Client: What are we starting from, and how does it sit? The target is Myb/SANT-like DNA-binding domain-containing protein 3, from Pleocyemata.

Target: MAEYGEGAEGRRKWFIPYEKKVLTALIEQHKDVVECKKRDGASNREKEKVWEVIAAQFSAHPSTQARTSRELRRCWENMKARAKKALDR

Starting antibody Fv: VH: QVQLQESGPGLVKPSETLSLTCTVSGYSNTFLVSWNWIRQPFGKGLEWMGYIDDNGRTNFNPSLKNRVTISRDTSKNQFSLKLSSVTAADTAVYYCARSFLGLNFDYWGQGTTVTVSS VL: DIQMTQSPSSLSASVGDRVTITCRASQDIKKWLNWYQQKPGKAPKLLIYYASTLESGVPSRFSGSGSGTDYTFTISSLQPEDIATYFCQQSYSIPVTFGGGTKLEIK

Predicted structure:
Amino acid sequence: MAEYGEGAEGRRKWFIPYEKKVLTALIEQHKDVVECKKRDGASNREKEKVWEVIAAQFSAHPSTQARTSRELRRCWENMKARAKKALDR
Amino acid sequence: QVQLQESGPGLVKPSETLSLTCTVSGYSNTFLVSWNWIRQPFGKGLEWMGYIDDNGRTNFNPSLKNRVTISRDTSKNQFSLKLSSVTAADTAVYYCARSFLGLNFDYWGQGTTVTVSS
Amino acid sequence: DIQMTQSPSSLSASVGDRVTITCRASQDIKKWLNWYQQKPGKAPKLLIYYASTLESGVPSRFSGSGSGTDYTFTISSLQPEDIATYFCQQSYSIPVTFGGGTKLEIK
């Protein structure tokens, strides 16, 4: 359940495909906040709170390496950019 | 939306096995989902009984002393509870519930009352 | 097992009052604490997860806070439809455990 993996020592630089699958599932659960287009201060604070929850959920998974909210958010932005590039071809 | 519905007998005799089924309907992506049984004796708090996850792995509350079995039938979108050797102390409302990564119970069935009586 | 001590066990308040319920864990649960509302004859409904995050569709008068072992649930202005029993629940370790509940009544 809330099982903490040993993710601190020997951390991988990049995400493996399973970790991206986990991240995608977490984002889908929080999609209405994560993908909100509003840019006001209240909306940005709510997004930050949700990314902290996603980071906690991701890091609790036994098959994932612990990651910060910043790392996961960056991973998500890169995944979106790659998907958009593939679509434009 | 995901919907859960418990079914099974409302009356079970002491020493017999309680058997319940939860039917899951609506959109049912099972990735990272755990399917739980939670019970509530009348006038008392909630007790988590165990789960089965999307890989078929189970975990049970040790307080139930290996009397619990949880299984799933993915072809029918169902999961089931068996509780052996029941006593009057097992009289409760039984809920099935979904959790995501085992962290919070976001969907619950309506609950079904099971009475253990001679 | 992680014991969840919830207080008070019952509470009577007037419409418009600020209501506070507390939950204490027997060890640090790292904000893995949820709050549920249960109306008579109904299943529990998730209100707040990870100590302070509102579930989608939950009115903003509900809030949660806390860290470590001490957690607080607040209704900023009590409404008649808030009559229910409220439970905390930790998901830090197996077995998942719940607080004893707080029965909330309107004066």

Consultant: Every structure and binding outcome here is computed rather than measured. HC and LC mark the binder's heavy and light chains, each numbered sequentially; residues without a chain label are the target's.

The Fv sits against a mostly helical surface. HC F31 covers Y18, K21, V22 and A25, with HC L32 also on V22. HC F100 rests on A25, L26 and Q29, HC L101 on Q57 and H61, and HC L103 on Q57. LC W32 meets A56 and Q57, and LC Y50 meets V53 and A56. Framework residue LC Y49 touches V53 and hydrogen-bonds to H30.

Client: Does HC L101F with LC T53V/V96L favour binding or disfavour it?

Consultant: Favours it strongly, by prediction, so this candidate becomes the parent sequence. In CDR-H3, HC F101 keeps the leucine's partners but offers them a broader, aromatic surface. LC position 53 goes from grazing target V53 to resting against K49, while LC position 96 makes no steady contact. Elsewhere, HC R98 and HC D106 gain hydrogen bonds to Q29, HC L103 reaches V53, and HC L32 loosens from V22. No substitution can be credited alone.

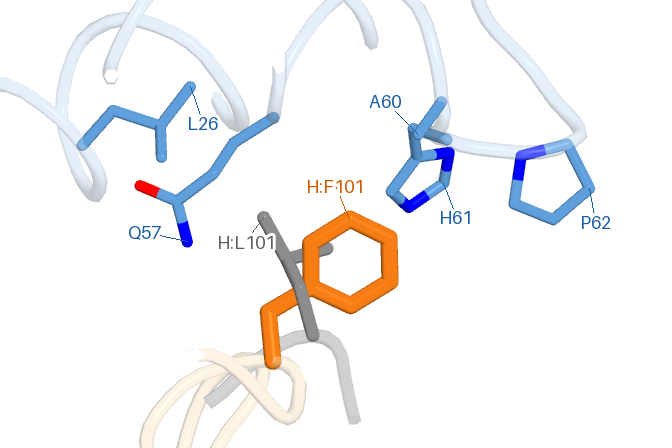
HC L101F near Q57, A60 and H61, with the old side chain gray, the new one orange and target residues blue. Only one of the repeated predictions is pictured each time, with dashes for its possible hydrogen bonds; the text counts only contacts that most of the models share.

Client: Is HC N104G with LC Y92N enhancing, neutral or detrimental for affinity?

Consultant: Enhancing, in the model, and both carry forward. Neither CDR3 position steadily touches the target, before or after. However, HC F101 adds a backbone hydrogen bond to Q57 and contact with A60, while HC L103 shifts from V53 to Q29 and the hydrogen bonds to Q29 disappear. Glycine's flexibility may let the loop settle differently.

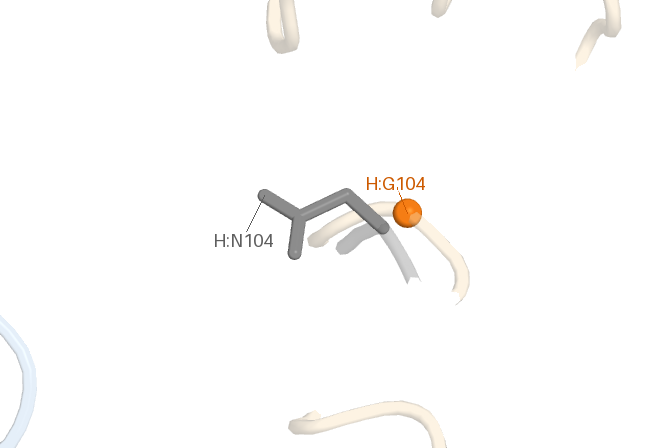
HC N104G, with no target residue close enough to draw.

Client: Is HC N55K deleterious to binding?

Consultant: Yes, severely so in the prediction. The CDR-H2 asparagine has no steady target contact, yet the lysine variant cannot be placed reliably. Lysine adds length and positive charge, but the contacts don't explain the loss.

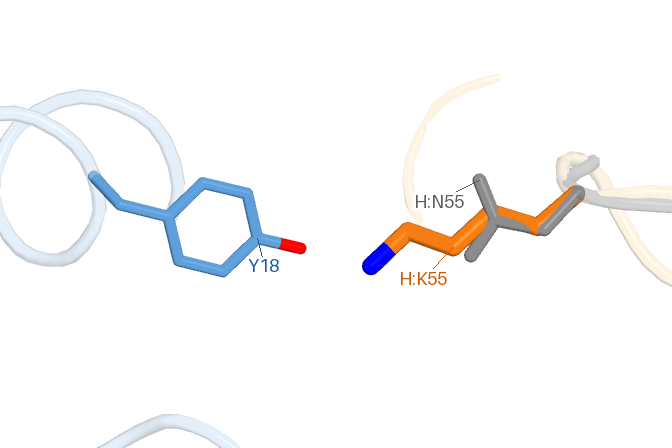
HC N55K overlaid on the parent's pose, near Y18.

Client: Should HC V33I/G104N with LC L96V be considered a gain-of-binding variant?

Consultant: No, predicted binding falls sharply. The restored HC N104 only brushes Q57, and the other positions stay off the interface. HC F101 loses its backbone bond to Q57, and HC L103 leaves Q29 and H30. That fits a loop that benefits from glycine, though the other substitutions may contribute.

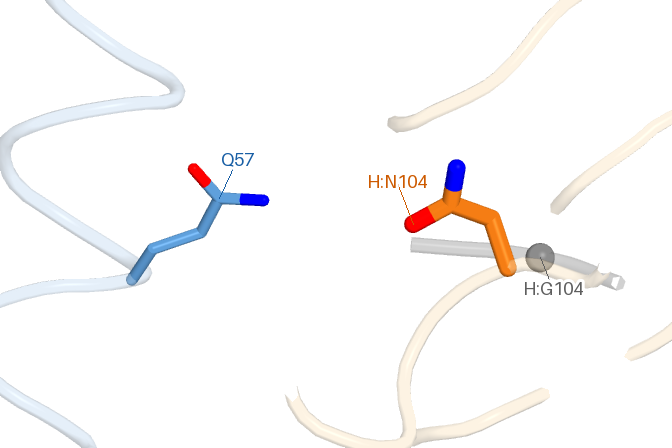
HC G104N beside Q57.

Client: HC F101M with LC W32V: keep or toss?

Consultant: Toss; modelled binding worsens. Methionine retains Q57, H61 and the backbone bond, trading A60 for L26. In CDR-L1, the small valine loses tryptophan's hold on A56 and Q57. New contacts, including HC R98 bonding to Q29, apparently don't compensate.

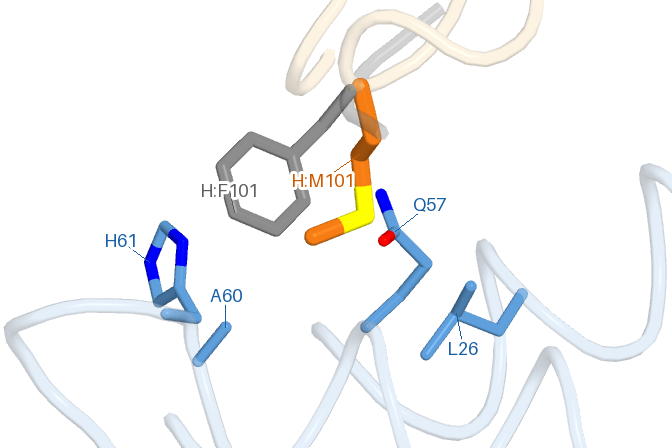
HC F101M among L26, Q57, A60 and H61.

Client: True or false: HC F31L/F100V with LC S52A binds less tightly than the parent sequence.

Consultant: True, far less tightly by prediction, with no dependable pose. The phenylalanines cover the helix face from Y18 to Q29, and smaller aliphatic side chains probably cover it poorly. LC S52 only skims K49, making it a less likely cause.

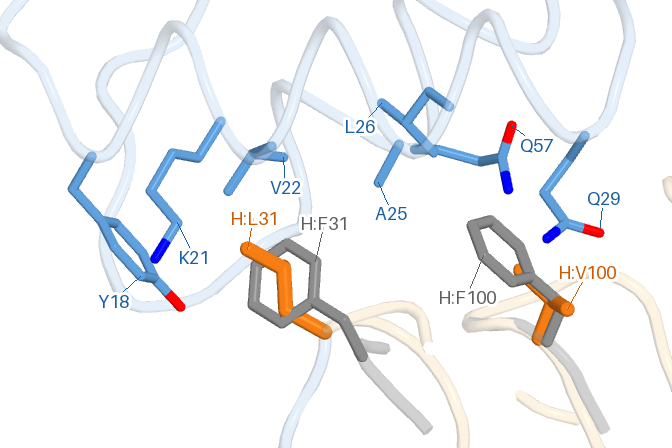
HC F31L/F100V against Y18, K21, V22, A25, L26 and Q29.

Client: Does LC S52D favour binding or disfavour it?

Consultant: Neither, the model suggests, so the parent sequence stands. This CDR-L2 position goes from skimming K49 to making a backbone hydrogen bond with it. Aspartate beside lysine looks attractive, but no salt bridge appears.

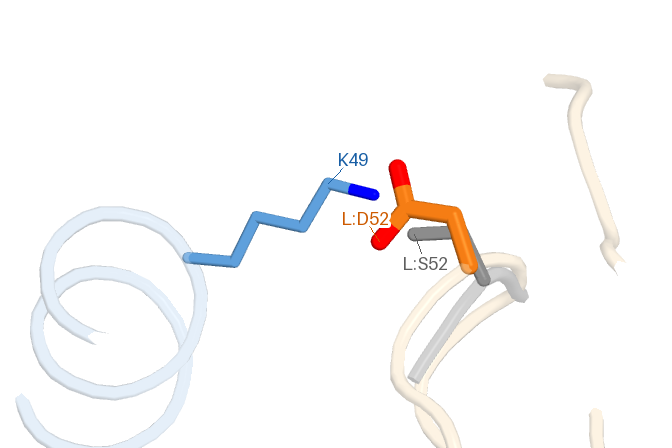
LC S52D beside K49.

Client: How would you classify HC G102L: enhancing, neutral or detrimental?

Consultant: Enhancing for predicted affinity, and it joins the parent sequence. Glycine grazes Q57; leucine grazes both Q57 and A60. HC R98 and HC D106 regain their hydrogen bonds to Q29, while HC L103 leaves H30. Since the leucine touches so lightly, it may help mainly by shaping CDR-H3.

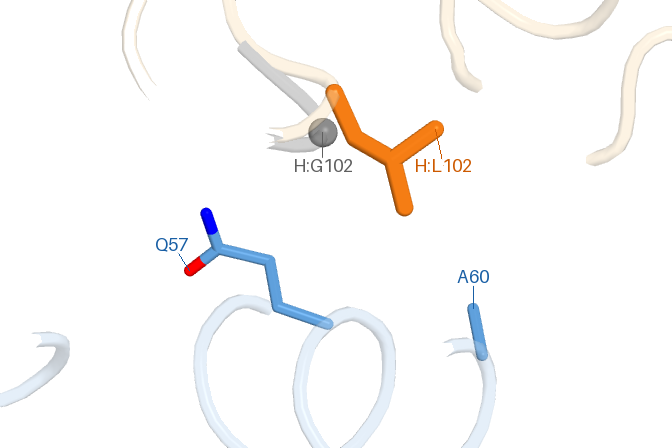
HC G102L near Q57 and A60.

Client: On this parent sequence, is LC S52D deleterious?

Consultant: No, it is computed to be neutral, and is not adopted. Light contact with K49 again becomes a backbone hydrogen bond, which may merely replace one to water.

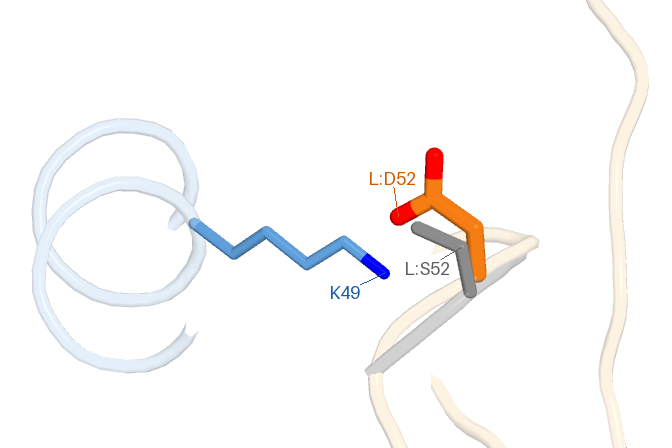
LC S52D and the target's K49.

Client: Does HC R98M count as a gain-of-binding variant?

Consultant: No, it is expected to lose binding heavily, and its placement becomes uncertain. Arginine at the base of CDR-H3 hydrogen-bonds to Q29, and methionine lacks its charge and donor groups. An earlier parent sequence manages without that bond, so arginine may also support the loop's shape.

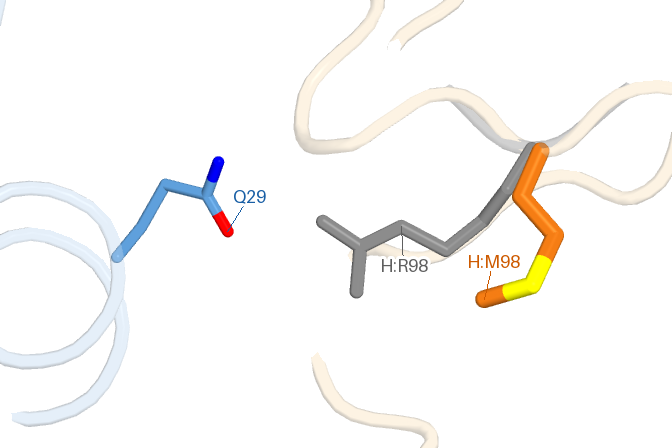
HC R98M overlaid on the parent's pose, beside Q29.

Client: LC S52D/I94N: keep or toss, binding-wise?

Consultant: Either. Predicted binding is about the same, and the parent sequence stays. Aspartate makes its backbone bond with K49, while LC position 94, in CDR-L3, has no steady contact as isoleucine or asparagine.

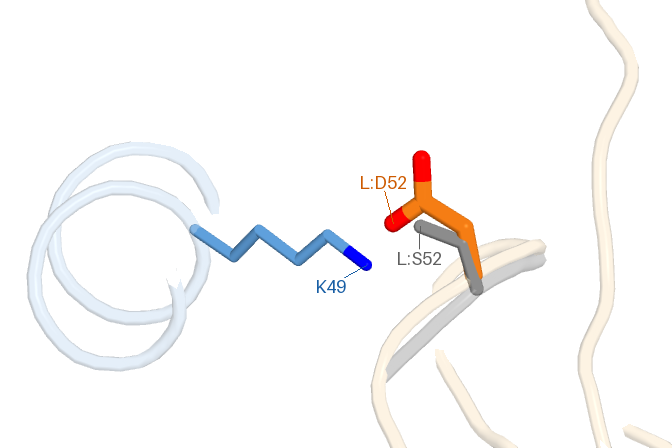
LC S52D next to K49.

Client: True or false: HC F100Y/L103F binds less tightly than the parent sequence.

Consultant: True, by a wide predicted margin, and no trustworthy pose emerges. In the parent, HC F100 lies on A25, L26 and Q29, and HC L103 on Q29 and Q57. An added hydroxyl may be costly to bury, or the bulkier ring at HC position 103 may crowd the site; this candidate cannot separate the two.

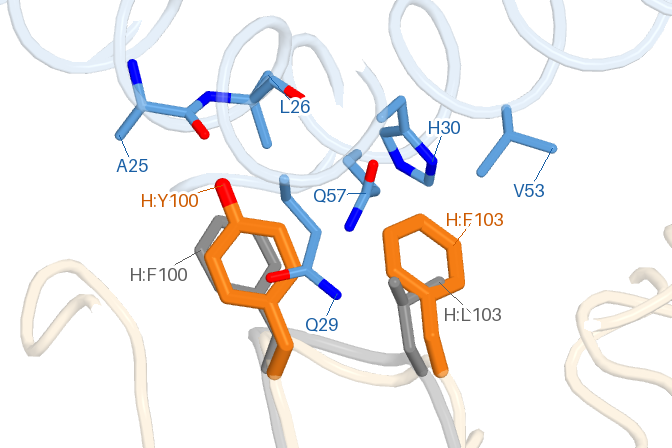
HC F100Y/L103F overlaid on the parent's pose, near A25, L26, Q29 and Q57.

Client: Does HC F31M/L32M with LC Y50R favour binding or disfavour it?

Consultant: Disfavours it greatly, according to the model, which finds no convincing placement. CDR-H1 gives up the ring covering Y18, K21, V22 and A25, along with a lightly touching leucine. Arginine puts a charge where LC Y50 meets the nonpolar V53 and A56. Losing either ring could plausibly hurt.

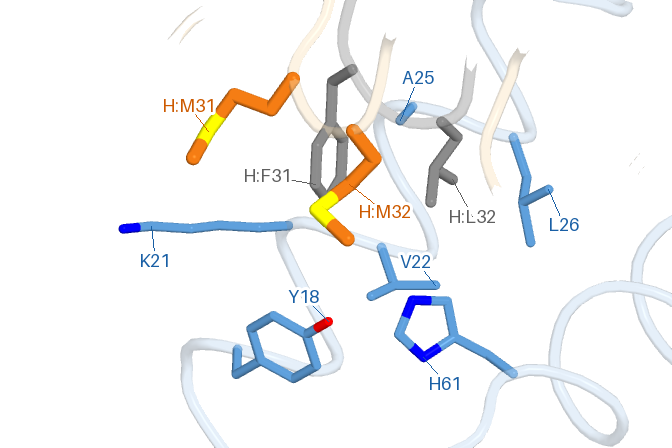
HC F31M/L32M near Y18, K21, V22 and A25.

Client: Is HC N59I with LC S52D enhancing, neutral or detrimental?

Consultant: Neutral for computed affinity, so neither carries forward. HC position 59, in CDR-H2, stays clear of the interface, and aspartate's backbone bond with K49 again brings no evident benefit.

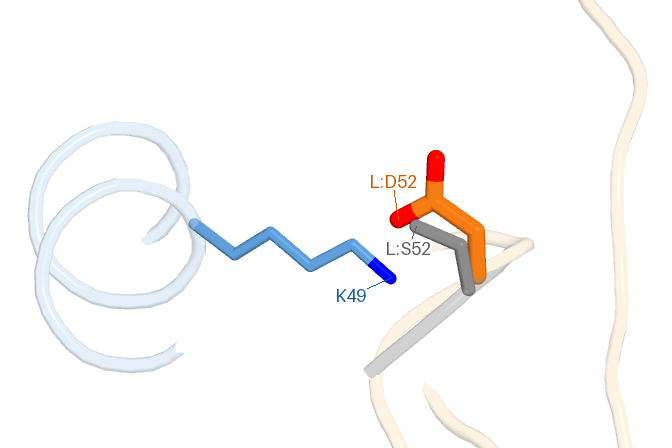
LC S52D alongside K49.

Client: Is HC V33I with LC K30S/I94L deleterious to binding?

Consultant: Yes, it is predicted to be deleterious. None of these positions steadily contacts the target, before or after, but HC R98 loses its bond to Q29, suggesting an indirect effect. HC V33I appears in two weaker candidates, though never alone.

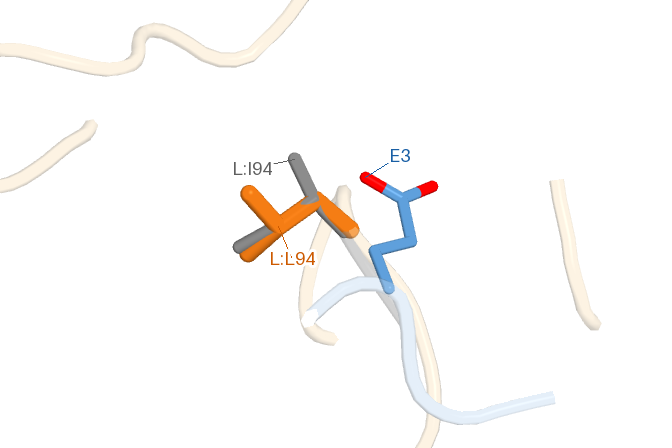
LC I94L with the target's E3.

Client: Which design comes out best overall?

Consultant: The one carrying HC L101F/G102L/N104G and LC T53V/Y92N/V96L. It is predicted to bind far better than the start, with a confidently modelled interface.

Final design: VH: QVQLQESGPGLVKPSETLSLTCTVSGYSNTFLVSWNWIRQPFGKGLEWMGYIDDNGRTNFNPSLKNRVTISRDTSKNQFSLKLSSVTAADTAVYYCARSFFLLGFDYWGQGTTVTVSS VL: DIQMTQSPSSLSASVGDRVTITCRASQDIKKWLNWYQQKPGKAPKLLIYYASVLESGVPSRFSGSGSGTDYTFTISSLQPEDIATYFCQQSNSIPLTFGGGTKLEIK

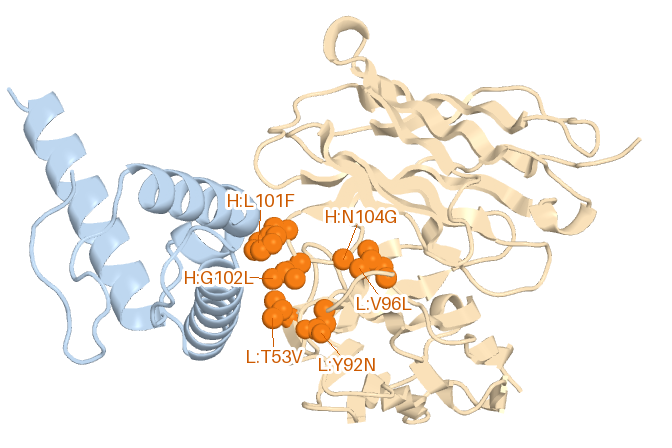
The whole final complex, with the target pale blue, the binder pale orange and side chains that differ from the start as orange spheres.

Client: So what does this target want from a binder?

Consultant: The predictions favour aromatic rings spread across its helices: HC F31 and HC F100 along the face from Y18 to Q29, HC F101 at Q57, A60 and H61, and LC W32, LC Y49 and LC Y50 across H30, V53, A56 and Q57. Around Q29 they favour hydrogen-bonding side chains at HC R98 and HC D106, with a nonpolar HC L103 alongside. Leucine at HC position 102, and perhaps glycine at HC position 104, seem to help by shaping the loop.

They argue against replacing the interface rings with smaller, flexible or charged side chains, or enlarging HC F100 and HC L103 together, though that evidence comes from combined substitutions. HC R98M and HC N55K are each worth avoiding on their own, and an extra hydrogen bond to K49 offers no predicted gain.